Designing an antibody Fv against a DUF5961 family protein

The starting design is an antibody Fv whose heavy chain (HC) and light chain (LC) both rest against the target, a DUF5961 family protein.

Target: MSNQEQTYLVRRSGERAGRLVQAQSIEEAAVAWLEVADAEDGELSVIVRPCDGHDEHCLVIDLGTGETRQC

Starting design: VH: EVQLEESGGGLVTPGGSLRLSCAASGYTISKSYMSWVRQTPEKRLEWVAFIRWDGSSTSYPDTVKGRFTISRDDAKNTLYLQMSSLQSEDTAMYYCTRIGKITKQYWGRGTTLTVSS VL: QAVVTQESALTTSPGETVTLTCRSSTGAITKLTFPNWVQEKPDHLFTGLIGAIFKRMAGVPVRFSGSLIGGKAALTITGAQTEDEAIYFCALTYSGIWVFGGGTKLTVL

Backbone model:
Amino acid sequence: MSNQEQTYLVRRSGERAGRLVQAQSIEEAAVAWLEVADAEDGELSVIVRPCDGHDEHCLVIDLGTGETRQC
Amino acid sequence: EVQLEESGGGLVTPGGSLRLSCAASGYTISKSYMSWVRQTPEKRLEWVAFIRWDGSSTSYPDTVKGRFTISRDDAKNTLYLQMSSLQSEDTAMYYCTRIGKITKQYWGRGTTLTVSS
Amino acid sequence: QAVVTQESALTTSPGETVTLTCRSSTGAITKLTFPNWVQEKPDHLFTGLIGAIFKRMAGVPVRFSGSLIGGKAALTITGAQTEDEAIYFCALTYSGIWVFGGGTKLTVL
């Protein structure tokens, strides 16, 4: 059974350039973005927006635990 | 080249205390998530301690909470595990590790703790 | 507390494709649990294979890949080699708590 995936634009806070990721939720998109990031430790703040939508979501990713929280 | 080297293991009697050390080279443990993981004689892996990258929090499973304390000395690039009230089920090979990282995961070679009367 | 379950043993042959699985008692596994795969070879040699979000660790052969299949985390070895005979553990995190599976002993005959 396939889950519905959507395309999200994810960018690091403070940067204009982002990347497209496929994910099933905003939280998954933020974590999936790490796939292309060369992040080591600490926390990262990212902006996630559905490609077809208007609403930007600011999330902080804890790189050691994978937990996300709103900025 | 990253190396994690554990030391301080040995034989202790039940109720005893022991401090494990993990010296890191080629890798700076400040601002890192670090863990202690043990492998029991039955070959099970058990996470036993976690310290957050900024040092703001530590986590332990219920089996060791209150008895084990993880800490680090960033100036010495060294991770510690202080263990007290040791019991026979704490007998294991203890590893200093960094897990949960995307492209980098490091394991030491381990140090043996035996808790026996 | 979550219980993470793996096959206790699997047997394959050189050149075959084999898939090891990892299941959580709390439900379907997602990327949010940061599934990790670790290989143990004789004399307690632990090597990370697949990191969070199914990234292959540096130096790990391309025949190893990670994925989600049917709510389980999966480690696939495409074209198994005799040196792949080892014990494979998966690990999941829940709010900073790491839980390991019981390990799968892979035999390559």
């Amino acid at each position: 059974m396939s889950n519905q995936e959507q395309t999200y634009l994810v960018r690091r806070s403070g940067e204009r350039a982002g990347r497209l990721v496929q994910a099933q939720s905003i939280e998954e998109a933020a974590v999936a973005w790490l796939e292309v990031a060369d992040a080591e430790d600490g926390e990262l703040s990212v902006i996630v927006r559905p490609c077809d939508g208007h609403d930007e979501h600011c999330l902080v990713i804890d790189l050691g635990t994978g937990e996300t929280r709103q900025c | 080249e990253v190396q994690l080297e554990e030391s301080g293991g040995g034989l202790v009697t039940p109720g005893g205390s022991l401090r494990l050390s993990c010296a890191a080279s080629g890798y700076t443990i400040s601002k890192s998530y670090m863990s202690w993981v043990r492998q029991t004689p039955e070959k099970r892996l058990e996470w036993v301690a976690f310290i957050r990258w900024d040092g703001s929090s530590t986590s332990y499973p219920d089996t060791v909470k209150g008895r084990f304390t993880i800490s680090r000395d960033d100036a010495k690039n060294t991770l510690y595990l202080q263990m007290s009230s040791l019991q026979s089920e704490d007998t294991a090979m203890y590893y200093c590790t960094r897990i949960g990282k995307i492209t980098k995961q490091y394991w030491g070679r381990g140090t043996t703790l035996t808790v026996s009367s | 507390q979550a219980v993470v379950t793996q096959e206790s043993a699997l047997t394959t042959s050189p050149g075959e494709t084999v898939t090891l699985t990892c299941r959580s008692s709390t439900g379907a596994i997602t990327k949010l649990t940061f599934p990790n795969w670790v290989q143990e070879k004789p004399d307690h040699l632990f090597t990370g294979l697949i990191g969070a979000i199914f990234k292959r660790m540096a130096g790990v052969p391309v025949r190893f890949s990670g994925s989600l299949i049917g709510g389980k985390a999966a480690l696939t070895i495409t074209g198994a080699q005799t040196e792949d005979e080892a014990i494979y553990f998966c690990a999941l995190t829940y709010s900073g708590i790491w839980v390991f599976g019981g390990g799968t002993k892979l035999t390559v005959l």

Numbering runs sequentially along each chain, without an antibody scheme. The HC mainly meets the target's loops, where HC R52 forms salt bridges with target E43 and D62, and HC R98 with target D41. The LC lies against the helix spanning target E27 to E35 and reaches target T65 to E67. All structures and binding effects here are computed predictions, not laboratory measurements.

1. What does HC Y27F do to the starting design? Result: Predicted binding is essentially unchanged, and the start remains the working design. The tyrosine in CDR-H1 only grazes target D41, and phenylalanine holds no lasting contact, suggesting a peripheral position. New hydrogen bonds elsewhere, to target E40 and A37, bring no clear benefit.

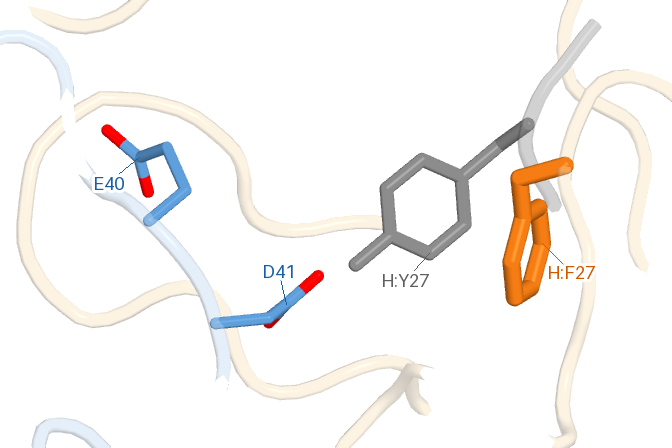
HC Y27F is shown near target E40 and D41, with the old side chain gray, the new one orange and target residues blue. These views use one predicted model apiece and draw its polar contacts as dashes; a bond that most other predictions lack is treated as absent in the text.

2. How does LC L32F fare? Result: It ranks worse and is dropped. The leucine in CDR-L1 lies against target E27, E28 and V31. The variant cannot be placed reliably on the target, so its contacts are unknown, but a rigid aromatic ring may fit this helix surface poorly.

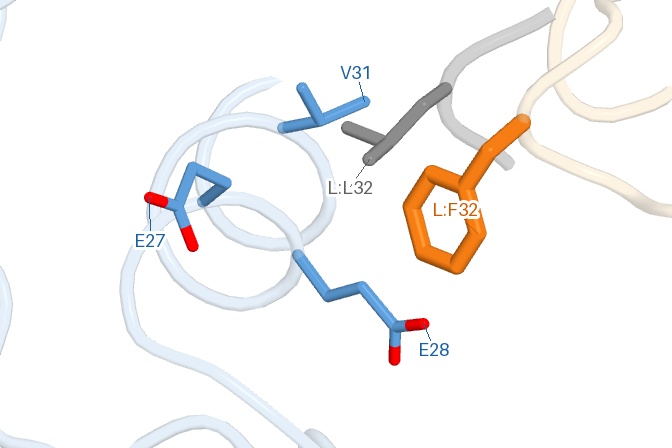
LC L32F is shown with target E27, E28 and V31.

3. What follows from HC W53Y? Result: The ranking is about the same, so tryptophan stays. In CDR-H2 it covers target G42 and E43, whereas the smaller tyrosine reaches only G42. The extra contact apparently adds little.

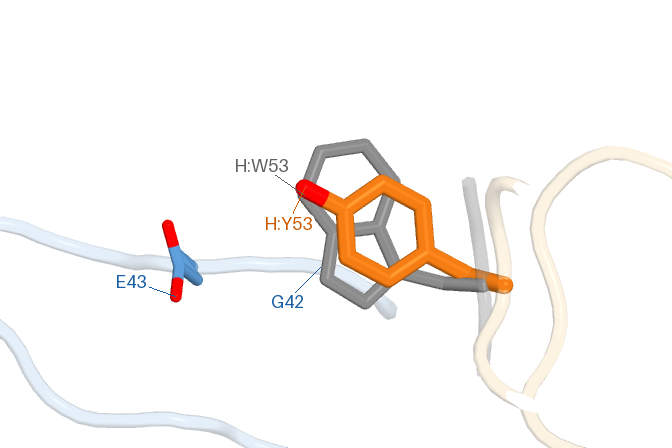
HC W53Y is shown with target G42 and E43.

4. What happens with HC Y27W plus LC L32G/S95A? Result: Predicted binding is reduced, and none of the edits is kept. No dependable pose emerges. Glycine removes the side chain that met target E27, E28 and V31, alanine lacks the hydroxyl of the CDR-L3 serine that hydrogen-bonded to target E67, and tryptophan adds bulk near target D41. Any of these could contribute.

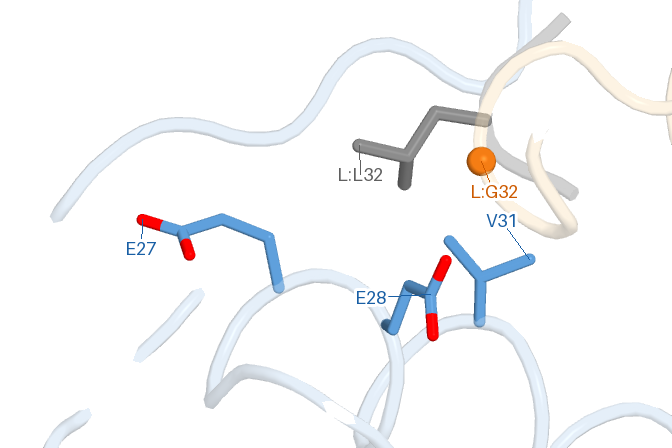
LC L32G is shown with target E27, E28 and V31, the variant overlaid on the earlier design's pose.

5. How does the calculation judge HC K101L? Result: The variant is favored and becomes the working design. The lysine in CDR-H3 only skirts target A39, E40 and D41. Leucine instead settles against target L34, L63 and G66, and its backbone hydrogen-bonds to that of L63. HC I102 loses target L34 and LC F34 loses target T65, but seating a nonpolar side chain beside the target's leucines probably outweighs this. Even an acidic target can offer a useful hydrophobic patch.

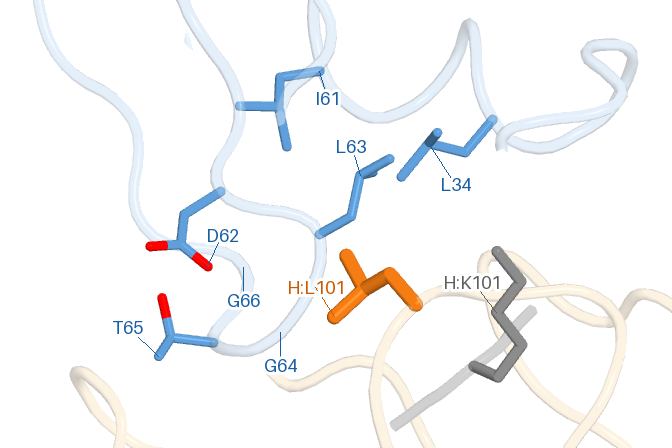
HC K101L is shown with target L34 and I61 through G66.

6. What is the effect of HC Y33L/G100L with LC F34Y? Result: Predicted binding is improved, and all three edits carry forward. In CDR-H1, HC L33 keeps contact with target G64 but gives up the tyrosine's other contacts, including hydrogen bonds to target G42 and D62. HC L100 in CDR-H3, like the glycine before it, only brushes the target. LC Y34 in CDR-L1 retains the ring's contacts with target V31, L34 and G66 and adds a hydrogen bond to the G66 backbone. That bond may help, but no edit is tested alone.

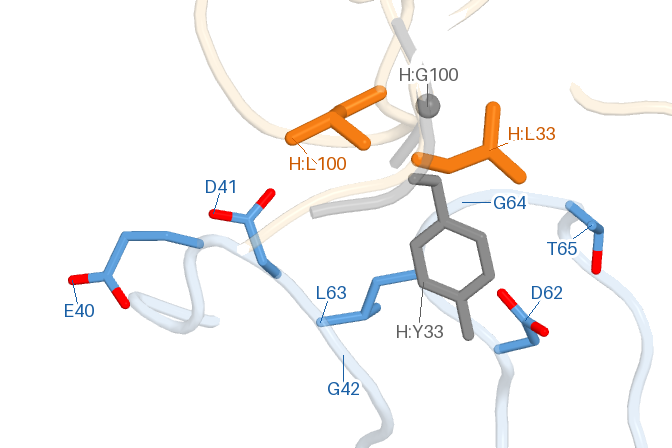
HC Y33L/G100L is shown with target E40 through G42 and D62 through T65.

7. Where does HC L33D/T103S with LC K31R rank? Result: It ranks better and replaces the working design. In CDR-L1, the lysine hardly reached target V31, while arginine stretches across target E28, V31 and A32, forming a salt bridge with E28 and a hydrogen bond to the target Q22 backbone. In CDR-H3, threonine leaned on target E40, while serine hydrogen-bonds to that residue's backbone and to target D41. HC D33 trades contact with target G64 for a place near the like-charged target D62. The other gains may mask a repulsion, so the aspartate cannot be assumed helpful.

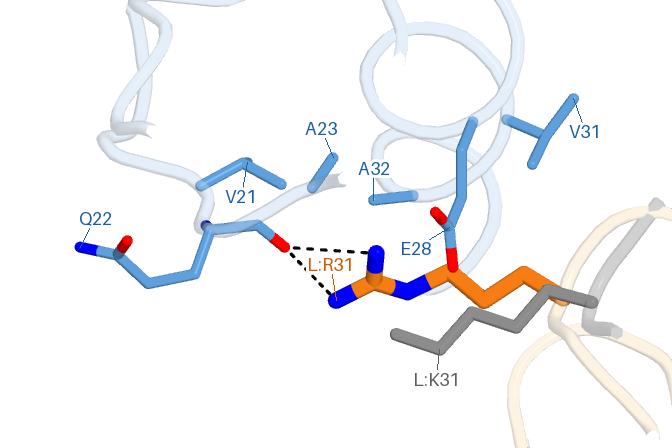
LC K31R is shown with target Q22, E28, V31 and A32.

8. What does LC Y34E do? Result: Predicted binding is greatly reduced, and tyrosine is retained. The variant has no trustworthy pose. A likely explanation is that glutamate replaces a ring lying against target V31, L34 and G66 with a charge that is costly to bury among nonpolar groups.

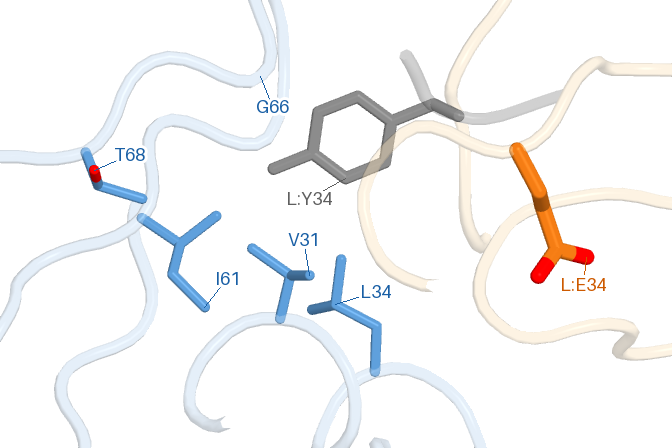
LC Y34E is shown with target V31, L34 and G66, the variant overlaid on the earlier design's pose.

9. How does HC L100Y with LC T33D compare? Result: The calculation favors the pair, and both join the working design. The leucine by now touches target D41, and tyrosine extends that coverage to target L63 and G64. LC position 33, in CDR-L1, makes no persistent contact before or after. The broader ring is a plausible contributor, although the two effects are not separated.

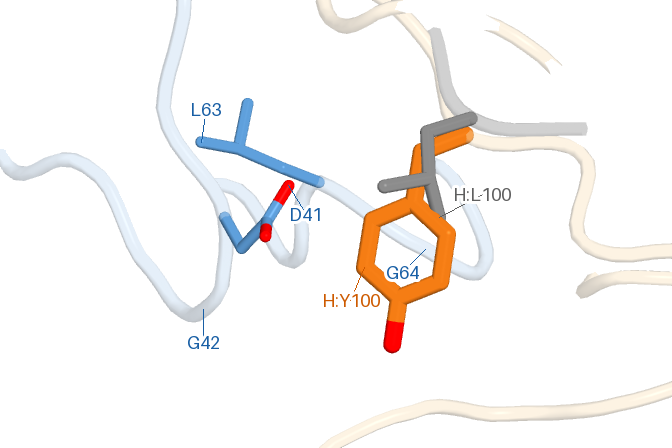
HC L100Y is shown with target D41, G42, L63 and G64.

10. What comes of LC Y34L/I53G? Result: Predicted binding is roughly unchanged, and the working design stands. Leucine preserves the tyrosine's contacts with target V31 and G66 but loses its hydrogen bond. In CDR-L2, glycine gives up most of the isoleucine's contact with target V31, A32, L34 and E35, while LC K55 picks up E35. The contacts do not explain why these losses cost so little.

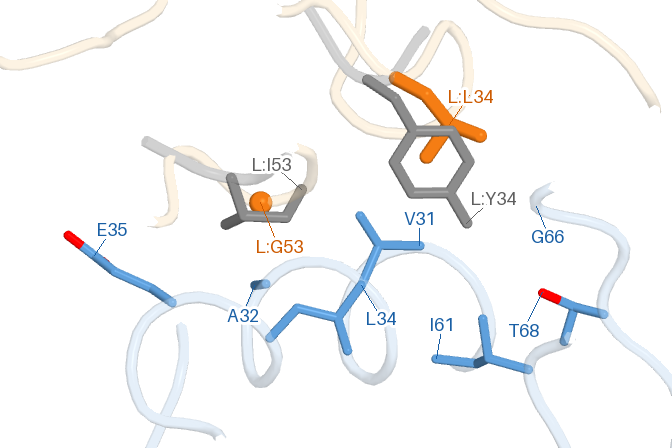
LC Y34L/I53G is shown with target V31, A32, L34, E35 and G66.

11. How does LC F54S affect the design? Result: It ranks better and is adopted. The phenylalanine in CDR-L2 has no stable partner, whereas serine touches and hydrogen-bonds to target E35. LC R31 also gains a salt bridge to E35, although LC I53 loses target V31, A32 and L34. A small hydrogen-bond donor seems to suit this acidic spot.

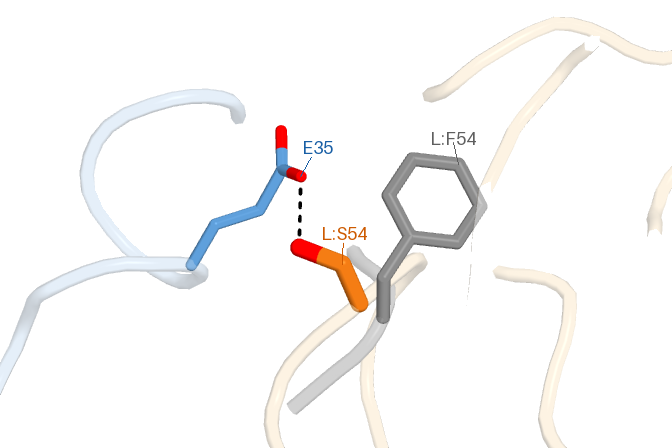
LC F54S is shown with target E35.

12. What is the outcome of HC S103R? Result: The edit is disfavored, so serine stays. Arginine exchanges the serine's hydrogen bond to target D41 for one to the target E40 backbone, and the salt bridge between HC R98 and target D41 disappears. The longer side chain probably disturbs the arrangement around D41, despite its complementary charge.

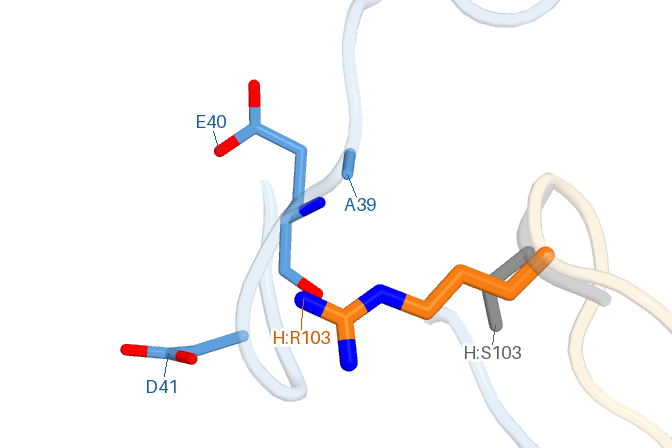
HC S103R is shown with target A39, E40 and D41.

13. How does HC F50E/R52K with LC A52T fare? Result: It ranks far worse and is discarded. In CDR-H2, glutamate loses most of the phenylalanine's contact with target T65, while lysine keeps the arginine's salt bridge to target D62 but lets go of T65. In CDR-L2, threonine touches target E35 where alanine touched target L34. New LC hydrogen bonds to the backbone of target G64 and T65 do not compensate. Poorer packing around T65 may matter, but the edits are not separated here.

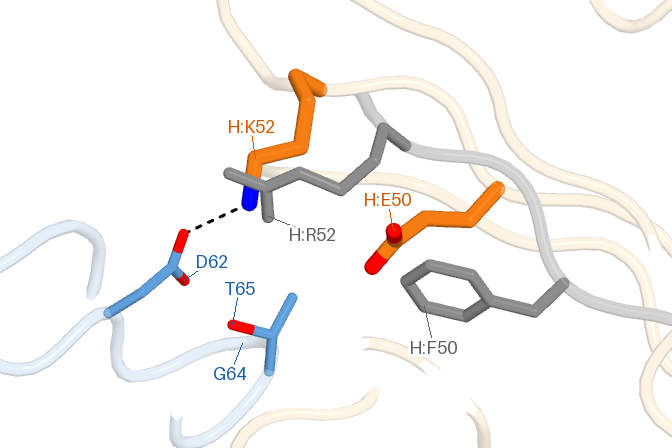
HC F50E/R52K is shown with target D62, G64 and T65.

14. What does HC F50D do on its own? Result: Predicted binding is sharply reduced, and phenylalanine remains. Its ring rests on target T65, while aspartate finds no steady contact. HC R52 also loses T65, as does a backbone hydrogen bond from LC S95. The ring appears to help seat this target loop between the chains, a role for which acidic side chains seem ill suited.

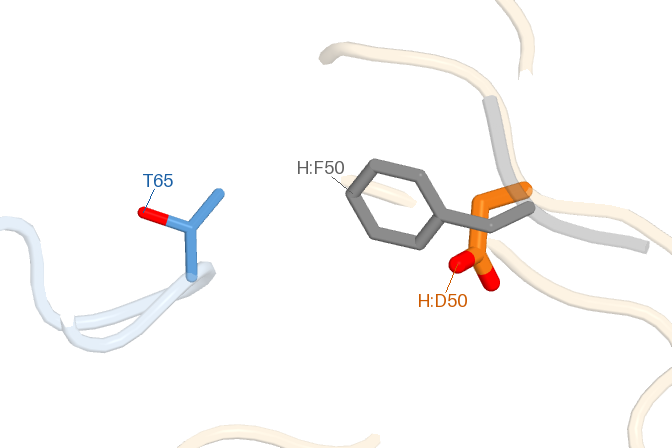
HC F50D is shown with target T65.

15. Where does LC L32A rank? Result: It ranks worse, so leucine is kept. Alanine scarcely reaches target V31, while leucine spans target E27, E28 and V31. Together with the phenylalanine and glycine variants, this suggests a preference for a medium-sized aliphatic side chain.

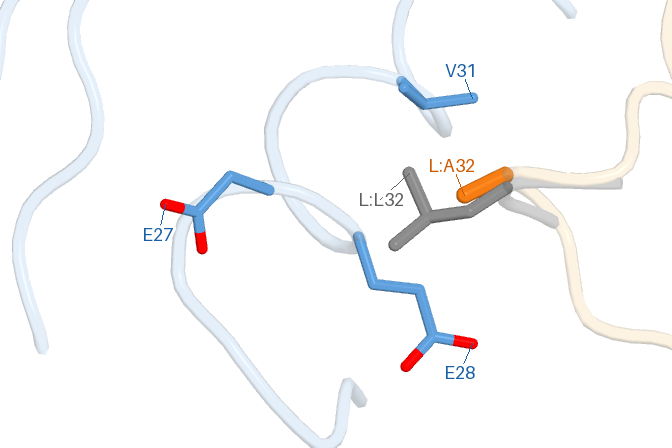
LC L32A is shown with target E27, E28 and V31.

16. What happens with HC Y100F/S103G plus LC S54E? Result: The calculation strongly disfavors the variant, and it is set aside. HC F100 keeps target D41 and L63 but swaps target G64 for E40. HC G103 loses the hydrogen bond to target D41. LC E54 replaces a hydrogen bond to target E35 with a negative charge beside it. Repulsion and lost hydrogen bonds are plausible causes, though their shares are unknown.

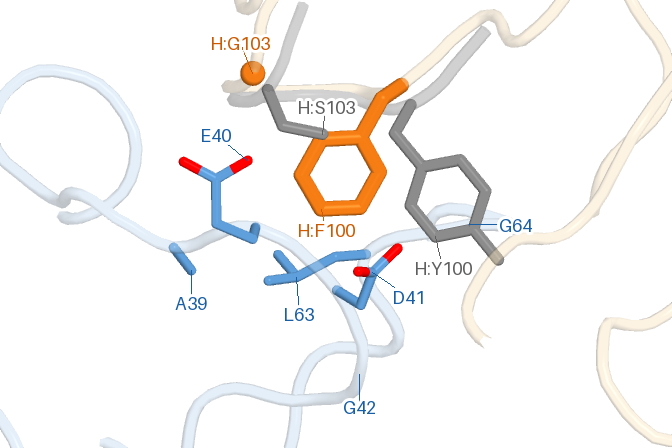
HC Y100F/S103G is shown with target A39 through G42, L63 and G64.

The best design overall is variant 11, carrying HC Y33D/G100Y/K101L/T103S and LC K31R/T33D/F34Y/F54S relative to the start. It ranks far better than the starting design, and its interface is predicted with confidence.

Final design: VH: EVQLEESGGGLVTPGGSLRLSCAASGYTISKSDMSWVRQTPEKRLEWVAFIRWDGSSTSYPDTVKGRFTISRDDAKNTLYLQMSSLQSEDTAMYYCTRIYLISKQYWGRGTTLTVSS VL: QAVVTQESALTTSPGETVTLTCRSSTGAITRLDYPNWVQEKPDHLFTGLIGAISKRMAGVPVRFSGSLIGGKAALTITGAQTEDEAIYFCALTYSGIWVFGGGTKLTVL

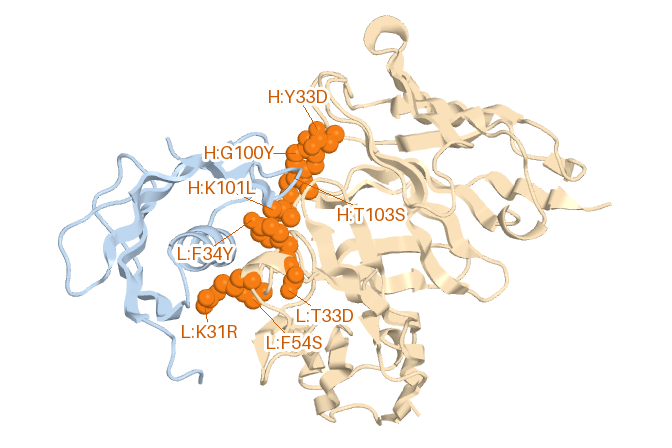
The final complex is shown with the target pale blue, the binder pale orange and the side chains that differ from the start as orange spheres.

The predictions favor a binder that covers the target's nonpolar surface with well-fitted side chains. HC L101 and I102 meet target L34 and L63, with the HC Y100 ring alongside, and the HC F50 ring supports target T65. LC position 32 does best with leucine among the residues tried, and LC position 34 suits an uncharged, largely hydrophobic side chain against target V31 and G66.

Around this core, they favor donors and positive charges placed to reach particular acids: HC R98 and the small HC S103 at target D41, HC R52 at target D62, LC R31 at target E28 and E35, and LC S54 at E35. Of the adopted edits, only HC K101L and LC F54S show a predicted gain in isolation.

They argue against acidic residues at HC 50, LC 34 and probably LC 54, against shrinking LC L32 or replacing it with phenylalanine, and against arginine at HC 103, where added positive charge comes at the cost of an existing salt bridge.